Designing a minibinder against Elongator complex protein 5

A phenylalanine in a loop rich in serine and proline is the most distinctive residue of this site on Elongator complex protein 5 from Trichosporon asahii var. asahii. The site also takes in a short helical stretch and an acidic loop. The binder is a helical protein of 90 residues. Every structure and outcome here is computed, and no binding has been measured.

Target sequence: MLLPAGFALPTSGEPVLISDTTAASSNFALYHLIQLAQERAVPTTLVDLRQEGAASHTAVLRKLGIKPPSFLSPSPLPSASTPLFTSSGPSLHATFAALPKSGLVILDGLSELESIGFSALDISRFVRAVRDSGVLLAFTLRADLTGEEDKDVEQPELLRRLLRVSGQWWRIQGLQSGRSADVTGEISRHKLNGQGEDVGRQNPLQYRLEIAGVKTFAKGTGRGYL

Starting binder sequence: SHFKQIKKLFRELWSGGNNPDEIIEIFIEIAILFVELFKEAKKSGNPQLMKILKFNLKYFLKLVKAFGENYGSMDPSSFSDFDKKKFKKD

Computed backbone of the complex, before any changes:
Amino acid sequence: MLLPAGFALPTSGEPVLISDTTAASSNFALYHLIQLAQERAVPTTLVDLRQEGAASHTAVLRKLGIKPPSFLSPSPLPSASTPLFTSSGPSLHATFAALPKSGLVILDGLSELESIGFSALDISRFVRAVRDSGVLLAFTLRADLTGEEDKDVEQPELLRRLLRVSGQWWRIQGLQSGRSADVTGEISRHKLNGQGEDVGRQNPLQYRLEIAGVKTFAKGTGRGYL
Amino acid sequence: SHFKQIKKLFRELWSGGNNPDEIIEIFIEIAILFVELFKEAKKSGNPQLMKILKFNLKYFLKLVKAFGENYGSMDPSSFSDFDKKKFKKD
């Protein structure tokens, strides 16, 4: 297992929200979920909204000894039969219709949908519809801001809305102290109460990404705390 | 920030209130912002930021291609003559 046993598969109706930052990628957490699902014979689909590419994920999964999941790479563009400049714009209806109705579904890249013009409200409605379809659901978004001004950093609207539809939050971020040769970042688990409130935080783990896996440490016990 | 401006321009693109000349102007504005963002990302050396920018650029290029295909699907010979005159005015 790439992560400790407390990082479990989502349960029905209680998605796992995985947030990352530009400093710390969530890909290892996706691979952990894929491995867990395979161990339990749960069919898994990775929905590549980031357009990272099935080949890129497969190359890493093979080095980790994990079989690739099913991949789905939807295009949110209107069909060629709909004039683009007069169209109602992109829609998530076709993406939703293409999703499997059972097993584990991983929606990788909800922030990417926002970056191409979907509102946080539309994205949250889409995620709620997928949650309510009966699949085991995990999804990713970026929690950091894009080099904002001197103003206070507010919690992004997309994150706020998605916390309200989730049962757990896995927060991946870079080190507060900056760089360390032995530590890649931190990951924490937060249990949510259905209103987006954290009601059960576990102690954060520090982790180091390696070619063949992930090493985790209790905060302050790893060598990377130089 | 340039990301906020790009997001705003994508939302304007989808408003449905733009004619073809306005869509082209929005494409040009987005392209200019991408050039600036790639300069900033190159200076920062942040590989995750580069991945985000490559995603947005790839999506943007798909929109440009789809726009050109929709233009062609609307009888391009007749439409092309009208647009040539309009582009010369703009």
């Amino acid at each position: 297992m790439l992560l400790p046993a407390g990082f479990a598969l989502p349960t029905s109706g209680e998605p796992v929200l995985i947030s990352d930052t530009t400093a710390a990628s969530s890909n290892f957490a996706l691979y952990h979920l894929i491995q867990l699902a395979q161990e339990r014979a749960v069919p898994t689909t990775l929905v590549d909204l980031r357009q990272e590419g099935a080949a890129s994920h497969t190359a890493v999964l093979r080095k980790l000894g994990i079989k690739p999941p099913s991949f789905l790479s939807p295009s949110p563009l209107p069909s060629a039969s709909t004039p683009l400049f007069t169209s109602s714009g992109p829609s998530l209806h076709a993406t939703f219709a293409a999703l499997p109705k059972s097993g584990l579904v991983i929606l990788d890249g909800l922030s990417e949908l926002e970056s191409i013009g979907f509102s946080a409200l539309d994205i949250s409605r889409f995620v709620r519809a997928v949650r309510d379809s009966g699949v085991l659901l995990a999804f990713t978004l970026r929690a950091d801001l894009t080099g904002e001004e001197d103003k206070d950093v507010e919690q992004p609207e997309l994150l706020r809305r998605l916390l309200r539809v989730s049962g757990q939050w896995w927060r991946i971020q870079g080190l507060q102290s900056g760089r360390s040769a032995d530590v890649t970042g931190e990951i924490s688990r937060h249990k949510l109460n259905g209103q987006g409130e954290d009601v059960g935080r576990q102690n954060p783990l520090q982790y180091r990404l390696e070619i063949a896996g992930v090493k985790t440490f209790a905060k302050g016990t790893g060598r990377g705390y130089l | 920030s340039h990301f906020k401006q790009i997001k705003k321009l994508f939302r304007e693109l989808w408003s449905g209130g733009n004619n073809p000349d306005e869509i082209i102007e929005i494409f040009i504005e987005i392209a200019i912002l991408f050039v600036e963002l790639f300069k900033e990302a190159k200076k920062s050396g942040n590989p995750q930021l580069m991945k985000i920018l490559k995603f947005n650029l790839k999506y943007f290029l798909k929109l440009v291609k789809a726009f050109g295909e929709n233009y062609g699907s609307m009888d391009p010979s007749s439409f092309s003559d009208f647009d040539k005159k309009k582009f010369k005015k703009d």

In the starting model, the binder's first and third helices make most of the contacts, and its second helix reaches that phenylalanine, the target's Phe85. All mutations are in the binder, and each mutant is built on and compared with the best design so far.

Mutant 1 has tyrosine in place of Trp14 and leucine in place of Phe55. Trp14 lies against the target's Leu77, Leu84 and Pro90 and hydrogen-bonds to its Ile116 backbone, while Phe55 rests on target Arg50, Gln51, Glu112 and Ile116. Given these mutations, the model expects diminished binding. It finds no convincing placement for the binder. Both side chains shrink and may cover less surface, but their effects cannot be separated.

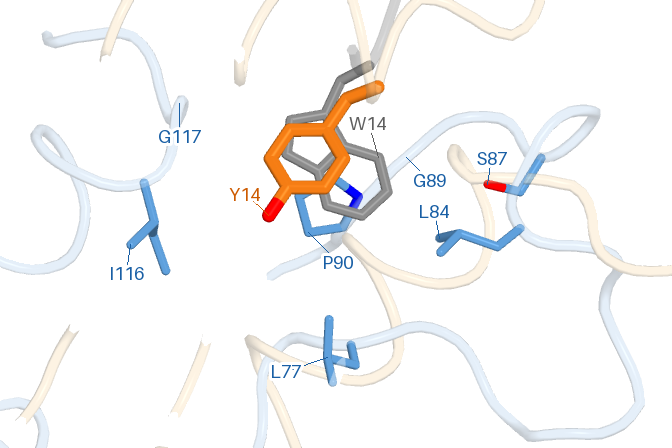
Tyrosine in place of Trp14, overlaid on the earlier pose near target Leu77, Pro90 and Ile116, with the old side chain gray, the new one orange and target residues blue. Each close-up shows one of several predicted models, with close polar atoms joined by dashes; some don't hold up in repeat predictions, and the text doesn't count them.

Mutant 2 puts valine in place of Lys4 and arginine in place of Lys7, both in the first helix. Lys4 has no stable partner, and Lys7 leans on the target's Ser115. Under this pair, predicted binding is worse. The complex is too uncertain for its contacts to explain why.

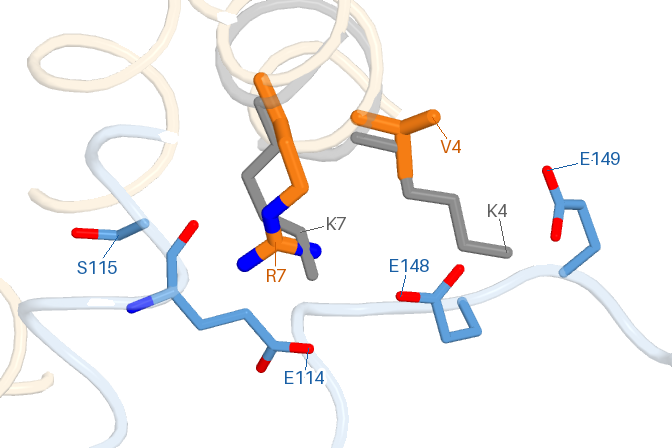
Valine in place of Lys4 and arginine in place of Lys7, overlaid on the earlier pose near target Glu114, Ser115, Glu148 and Glu149.

Mutant 3 has phenylalanine in place of Ala66, a third-helix residue that grazes the target's Leu84. Computed against the best design so far, the outcome is negative for binding. No reliable pose emerges, perhaps because there is little room for a ring so near the target's loop.

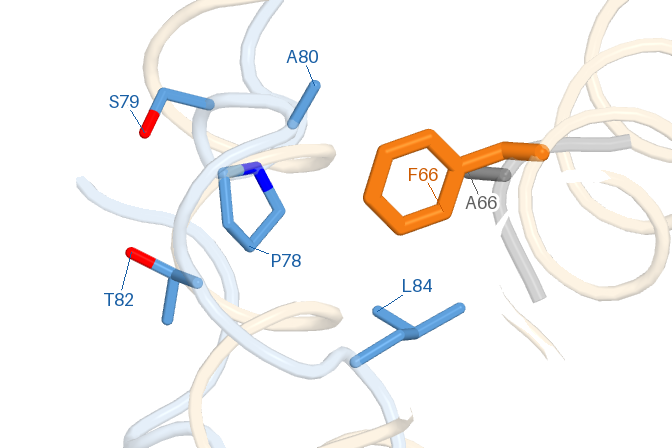
Phenylalanine in place of Ala66, overlaid on the earlier pose beside target Pro78, Thr82 and Leu84.

Mutant 4 puts lysine in place of Asn70, which brushes the target's Pro83 and Leu84. The predicted consequence for complex formation is a loss. The binder's position becomes uncertain. A long, charged side chain may suit this uncharged stretch of loop poorly.

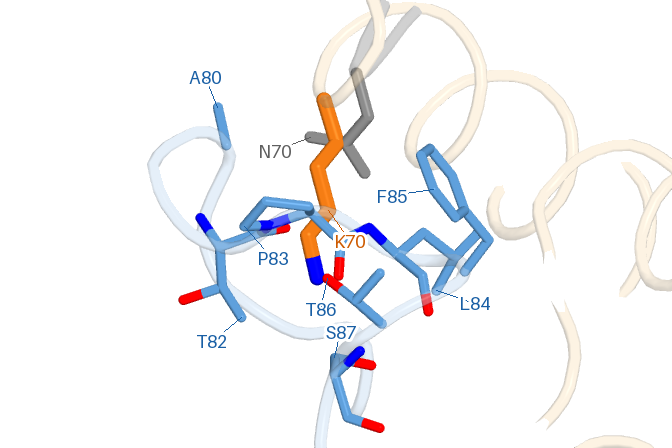
Lysine in place of Asn70, overlaid on the earlier pose near target Pro83, Leu84 and Phe85.

Mutant 5 has histidine in place of Ile52 and alanine in place of Lys62, both in the third helix. Ile52 rests on the target's Arg142, and Lys62 only skims its Gln51 and Leu77. With these changes the model expects improved binding, and both are carried forward. His52 meets target Glu112 and Leu145, and Ala62 nestles against target Leu77 and Pro78. The binder's Phe3 and Lys7 also reach target Leu145. A polar ring near a glutamate and a methyl group on a nonpolar patch are both plausible reasons, and neither is tested alone.

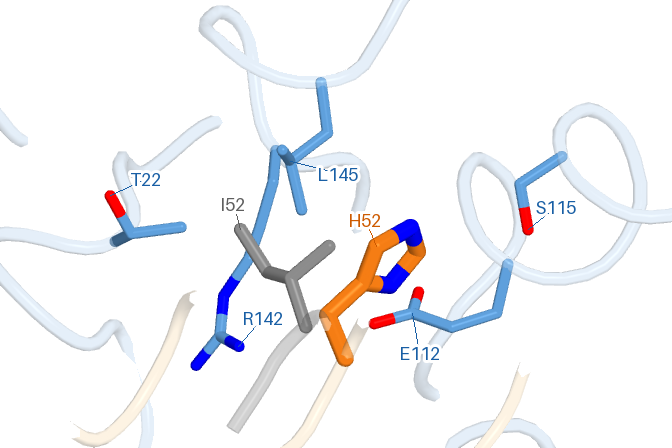
Histidine in place of Ile52, with target Glu112, Ser115, Arg142 and Leu145.

Mutant 6 puts methionine in place of Phe3, leucine in place of Lys7 and phenylalanine in place of Leu13. Phe3 touches the target's Leu145, and Leu13 its Phe85. Lys7 now forms a salt bridge with target Glu114 and hydrogen-bonds to the backbone of target Leu145 and Gly147. Under these mutations, modelled binding is far worse. With no trustworthy pose, the cause could lie anywhere along this altered face of the first helix.

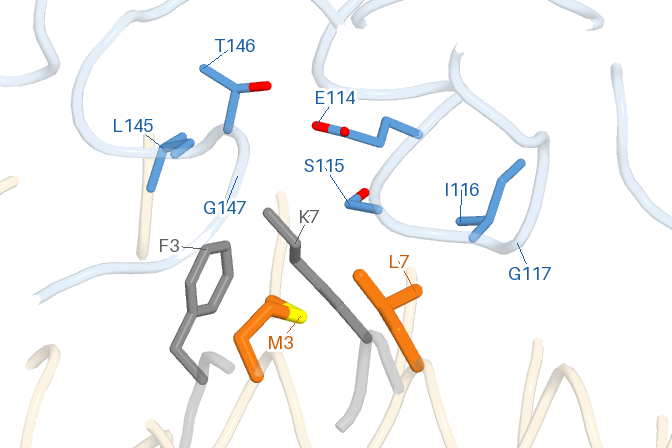
Methionine in place of Phe3 and leucine in place of Lys7, overlaid on the earlier pose near target Glu114, Ser115 and Leu145.

Mutant 7 has alanine in place of Lys7, the partner of target Glu114, and lysine in place of Tyr59. The tyrosine covers the target's Pro76, Leu77, Pro78 and Ile116. The computed outcome is negative for binding. Ala7 hardly reaches the target, and Lys59 leaves the nonpolar patch for a salt bridge with target Glu112. That ion pair may be a poor trade for the ring's packing, although the alanine could contribute too.

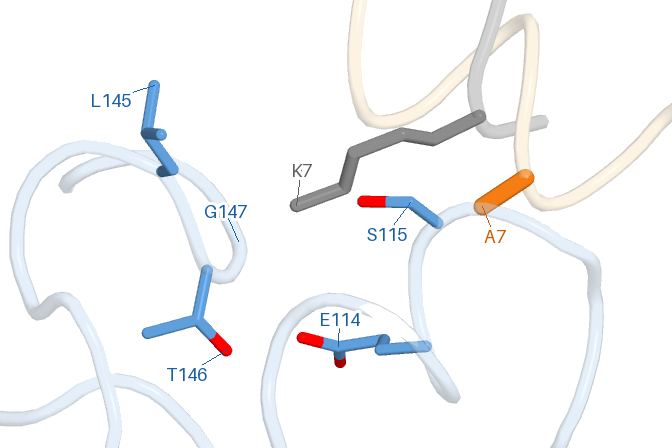
Alanine in place of Lys7, with target Glu114, Ser115, Leu145 and Gly147.

Mutant 8 puts phenylalanine in place of Leu13, which touches the target's Phe85, and asparagine in place of Ala66, which grazes its Ser79 and Leu84. The prediction for complex formation is a loss. Both new side chains settle on target Leu84, while the binder's Trp14 and Phe27 lose contact with target Phe85. The added bulk may disturb the cluster around that ring.

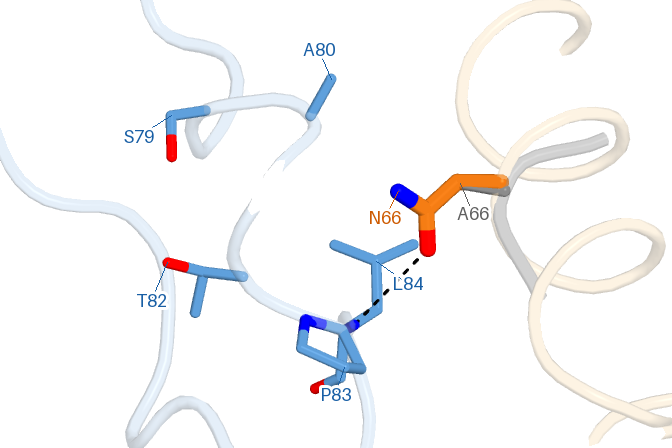
Asparagine in place of Ala66, with target Ser79, Pro83 and Leu84.

Mutant 9 has arginine in place of both Lys7 and Leu63. The lysine pairs with the target's Glu114, and the leucine, in the third helix, touches its Pro78. Given this pair, the model expects greatly diminished binding. It cannot place the binder with confidence. Arg7 keeps the existing charge whereas Arg63 brings one to a nonpolar contact, but either could be responsible.

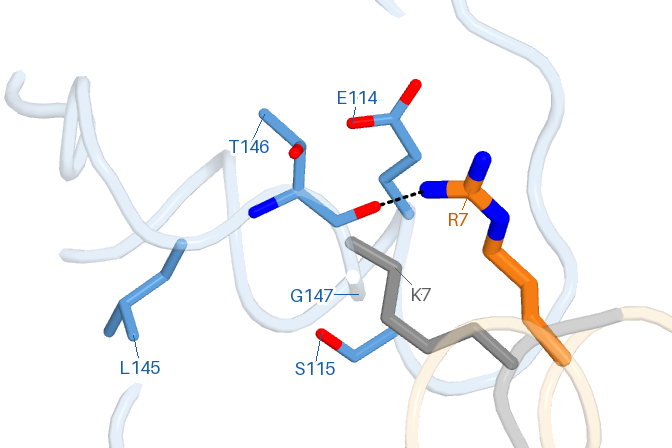
Arginine in place of Lys7, with target Glu114, Ser115, Leu145 and Gly147.

Mutant 10 puts threonine in place of Lys7, with its salt bridge and backbone hydrogen bonds, and changes nothing else. Predicted binding is essentially unaffected, and the lysine stays. Thr7 keeps only the packing on target Ser115. The lysine's polar contacts therefore seem to add little overall, perhaps because water competes for them. Their removal alone is unlikely to explain mutants 6 and 7.

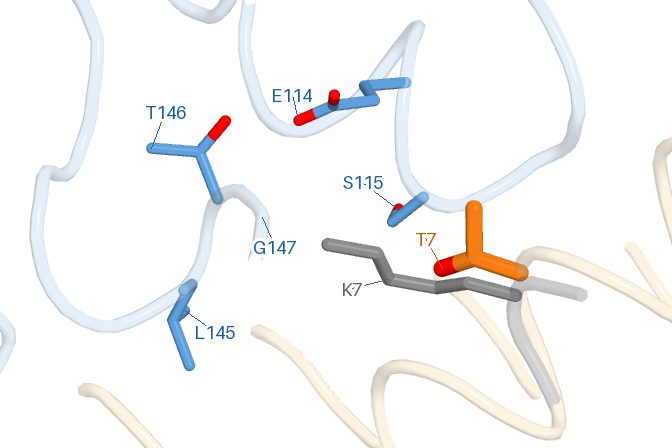
Threonine in place of Lys7, with target Glu114, Ser115 and Leu145.

Mutant 11 has isoleucine in place of Asn56, a third-helix residue that hydrogen-bonds to the target's Ser115. The computed outcome is strongly positive for binding, and this becomes the best design so far. Ile56 packs against the same serine, as does the binder's Phe3, and His52 takes over the hydrogen bonding. Binder Lys4 also gains a salt bridge to target Asp150. The likely lesson is that a polar target residue can benefit from nonpolar cover when a neighbor satisfies its need for a hydrogen bond.

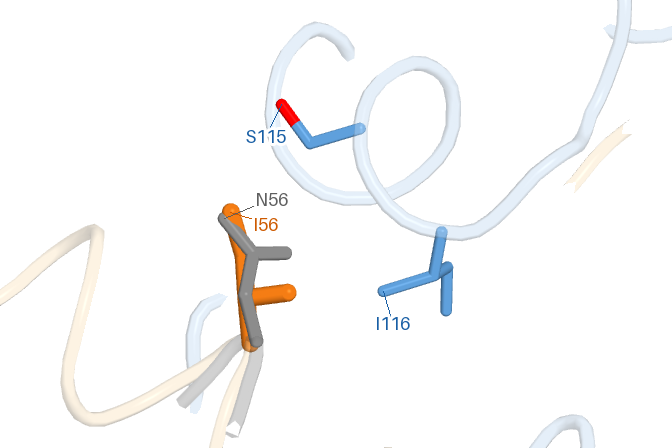
Isoleucine in place of Asn56, with target Ser115 and Ile116.

Mutant 12 puts methionine in place of Lys4, tyrosine in place of Phe55 and lysine in place of Leu63. Lys4 engages the target's Glu149 and Asp150, Phe55 lies across its Arg50, Gln51, Glu112 and Ile116, and Leu63 touches its Leu77 and Phe85. The predicted consequence for the complex is a large loss. Met4 stays on the acidic loop without a salt bridge, Tyr55 no longer meets target Arg50, and Lys63 shifts to target Leu84. Binder Leu13 also parts from target Phe85. A charge in that nonpolar cluster is a reasonable suspect, though it is not isolated.

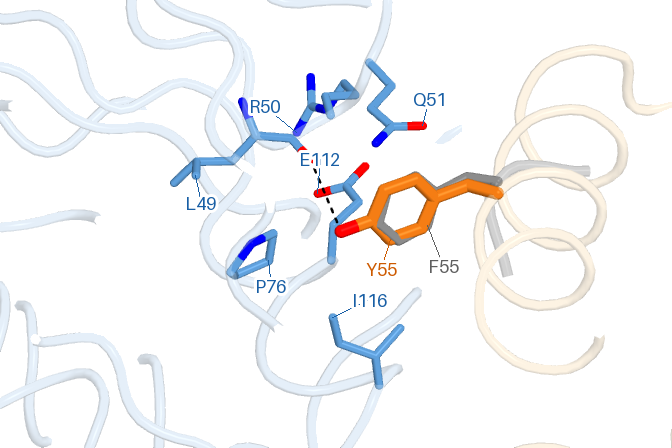
Tyrosine in place of Phe55, with target Arg50, Gln51, Glu112 and Ile116.

Mutant 13 has lysine in place of Phe3, tyrosine in place of Arg11 and phenylalanine in place of Leu13. Phe3 covers the target's Ser115 and Leu145, Arg11 pairs with its Glu148, and Leu13 touches its Phe85. Given these mutations, the model expects greatly diminished binding. Lys3 trades packing for hydrogen bonds, Tyr11 merely brushes target Gly117, and Phe13 again moves to target Leu84. The first helix also loses polar links to the acidic loop, so the cost may be shared.

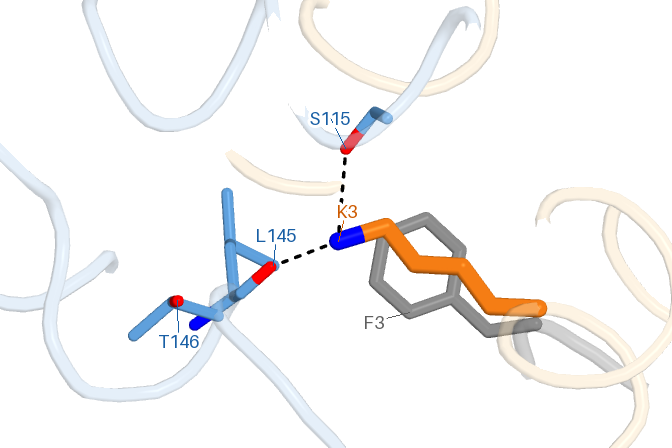
Lysine in place of Phe3, with target Ser115, Leu145 and Thr146.

Mutant 14 puts isoleucine in place of Lys4, lysine in place of Pro47 and phenylalanine in place of Tyr59. Lys4 engages the target's Glu149 and Asp150, Pro47 has no lasting contact, and Tyr59 rests on target Pro76 and Ile116. Under these changes, predicted binding is better, and all are kept. Ile4 lies along target Glu148 and Glu149, and Phe59 adds target Leu77 to its partners. Lys47 makes no regular contact, but nearby binder Leu49 now reaches target Thr22 and Leu145. Broader nonpolar packing may explain the gain, which cannot be assigned to one mutation.

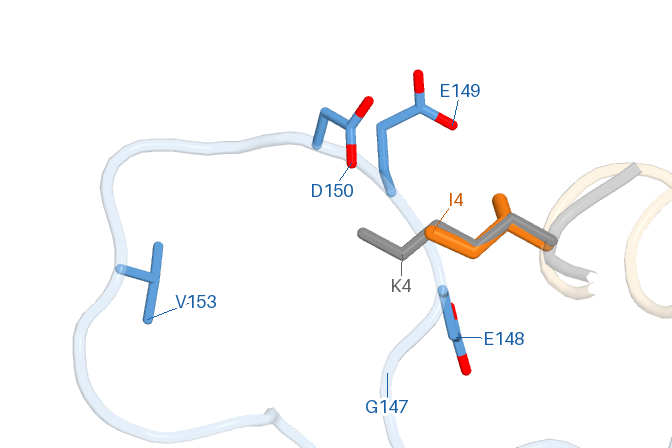
Isoleucine in place of Lys4, with target Glu148, Glu149 and Asp150.

Mutant 15 has serine in place of Leu63, phenylalanine in place of Ala66 and lysine in place of Ser78. Leu63 touches the target's Leu77 and Phe85, Ala66 grazes its Leu84, and Ser78 sits in a binder loop with no steady partner. The computed outcome is strongly negative for binding. The binder shifts, Ser63 scarcely reaches target Phe85, and Phe66 moves onto that ring, while Lys78 remains unengaged. Binder Trp14 loses its hydrogen bond to target Ile116. Moving bulk from position 63 to 66 probably upsets the fit.

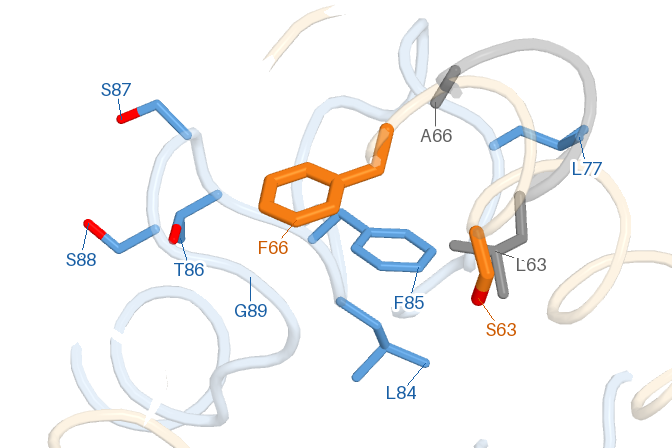
Serine in place of Leu63 and phenylalanine in place of Ala66, with target Leu77, Leu84, Phe85 and Ser87.

The best design overall is mutant 14, which carries Ile4, Lys47, His52, Ile56, Phe59 and Ala62. Its interface is modelled with confidence, and it is predicted to bind far better than the starting design.

Final binder sequence: SHFIQIKKLFRELWSGGNNPDEIIEIFIEIAILFVELFKEAKKSGNKQLMKHLKFILKFFLALVKAFGENYGSMDPSSFSDFDKKKFKKD

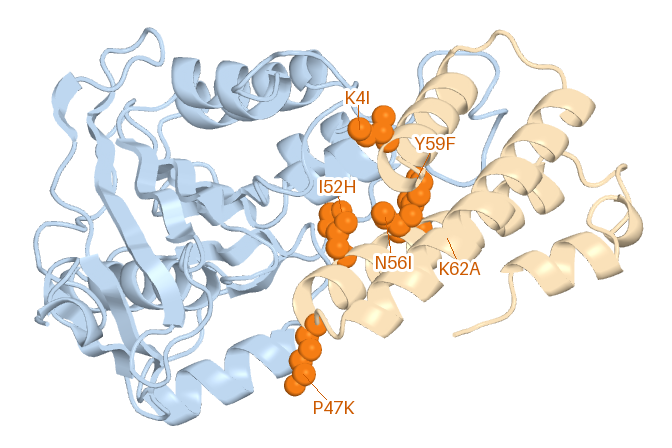
The final complex, with the target pale blue, the binder pale orange and side chains that differ from the start as orange spheres.

For this target, the predictions favor nonpolar cover over two neighboring regions. The target's Phe85 is surrounded by binder Leu13, Trp14, Ile23, Phe27, Leu63 and Phe67. Its Ser115 and Ile116 are covered by binder Phe3, Phe10, Phe55, Ile56 and Phe59, with Trp14 linking the regions. The clearest single preference is isoleucine over asparagine at binder position 56, beside a histidine at 52 that can hydrogen-bond to target Glu112 and Ser115. Salt bridges from the first helix appear more negotiable, since position 7 accepts threonine and the best design has isoleucine at 4.

The predictions disfavor phenylalanine at binder position 66, where alanine is retained, and lysine at 70. On the weaker evidence of combined mutations, they also argue against charged or small polar side chains at 63, lysine at 3 or 59, phenylalanine at 13, and replacing the rings of Trp14 and Phe55.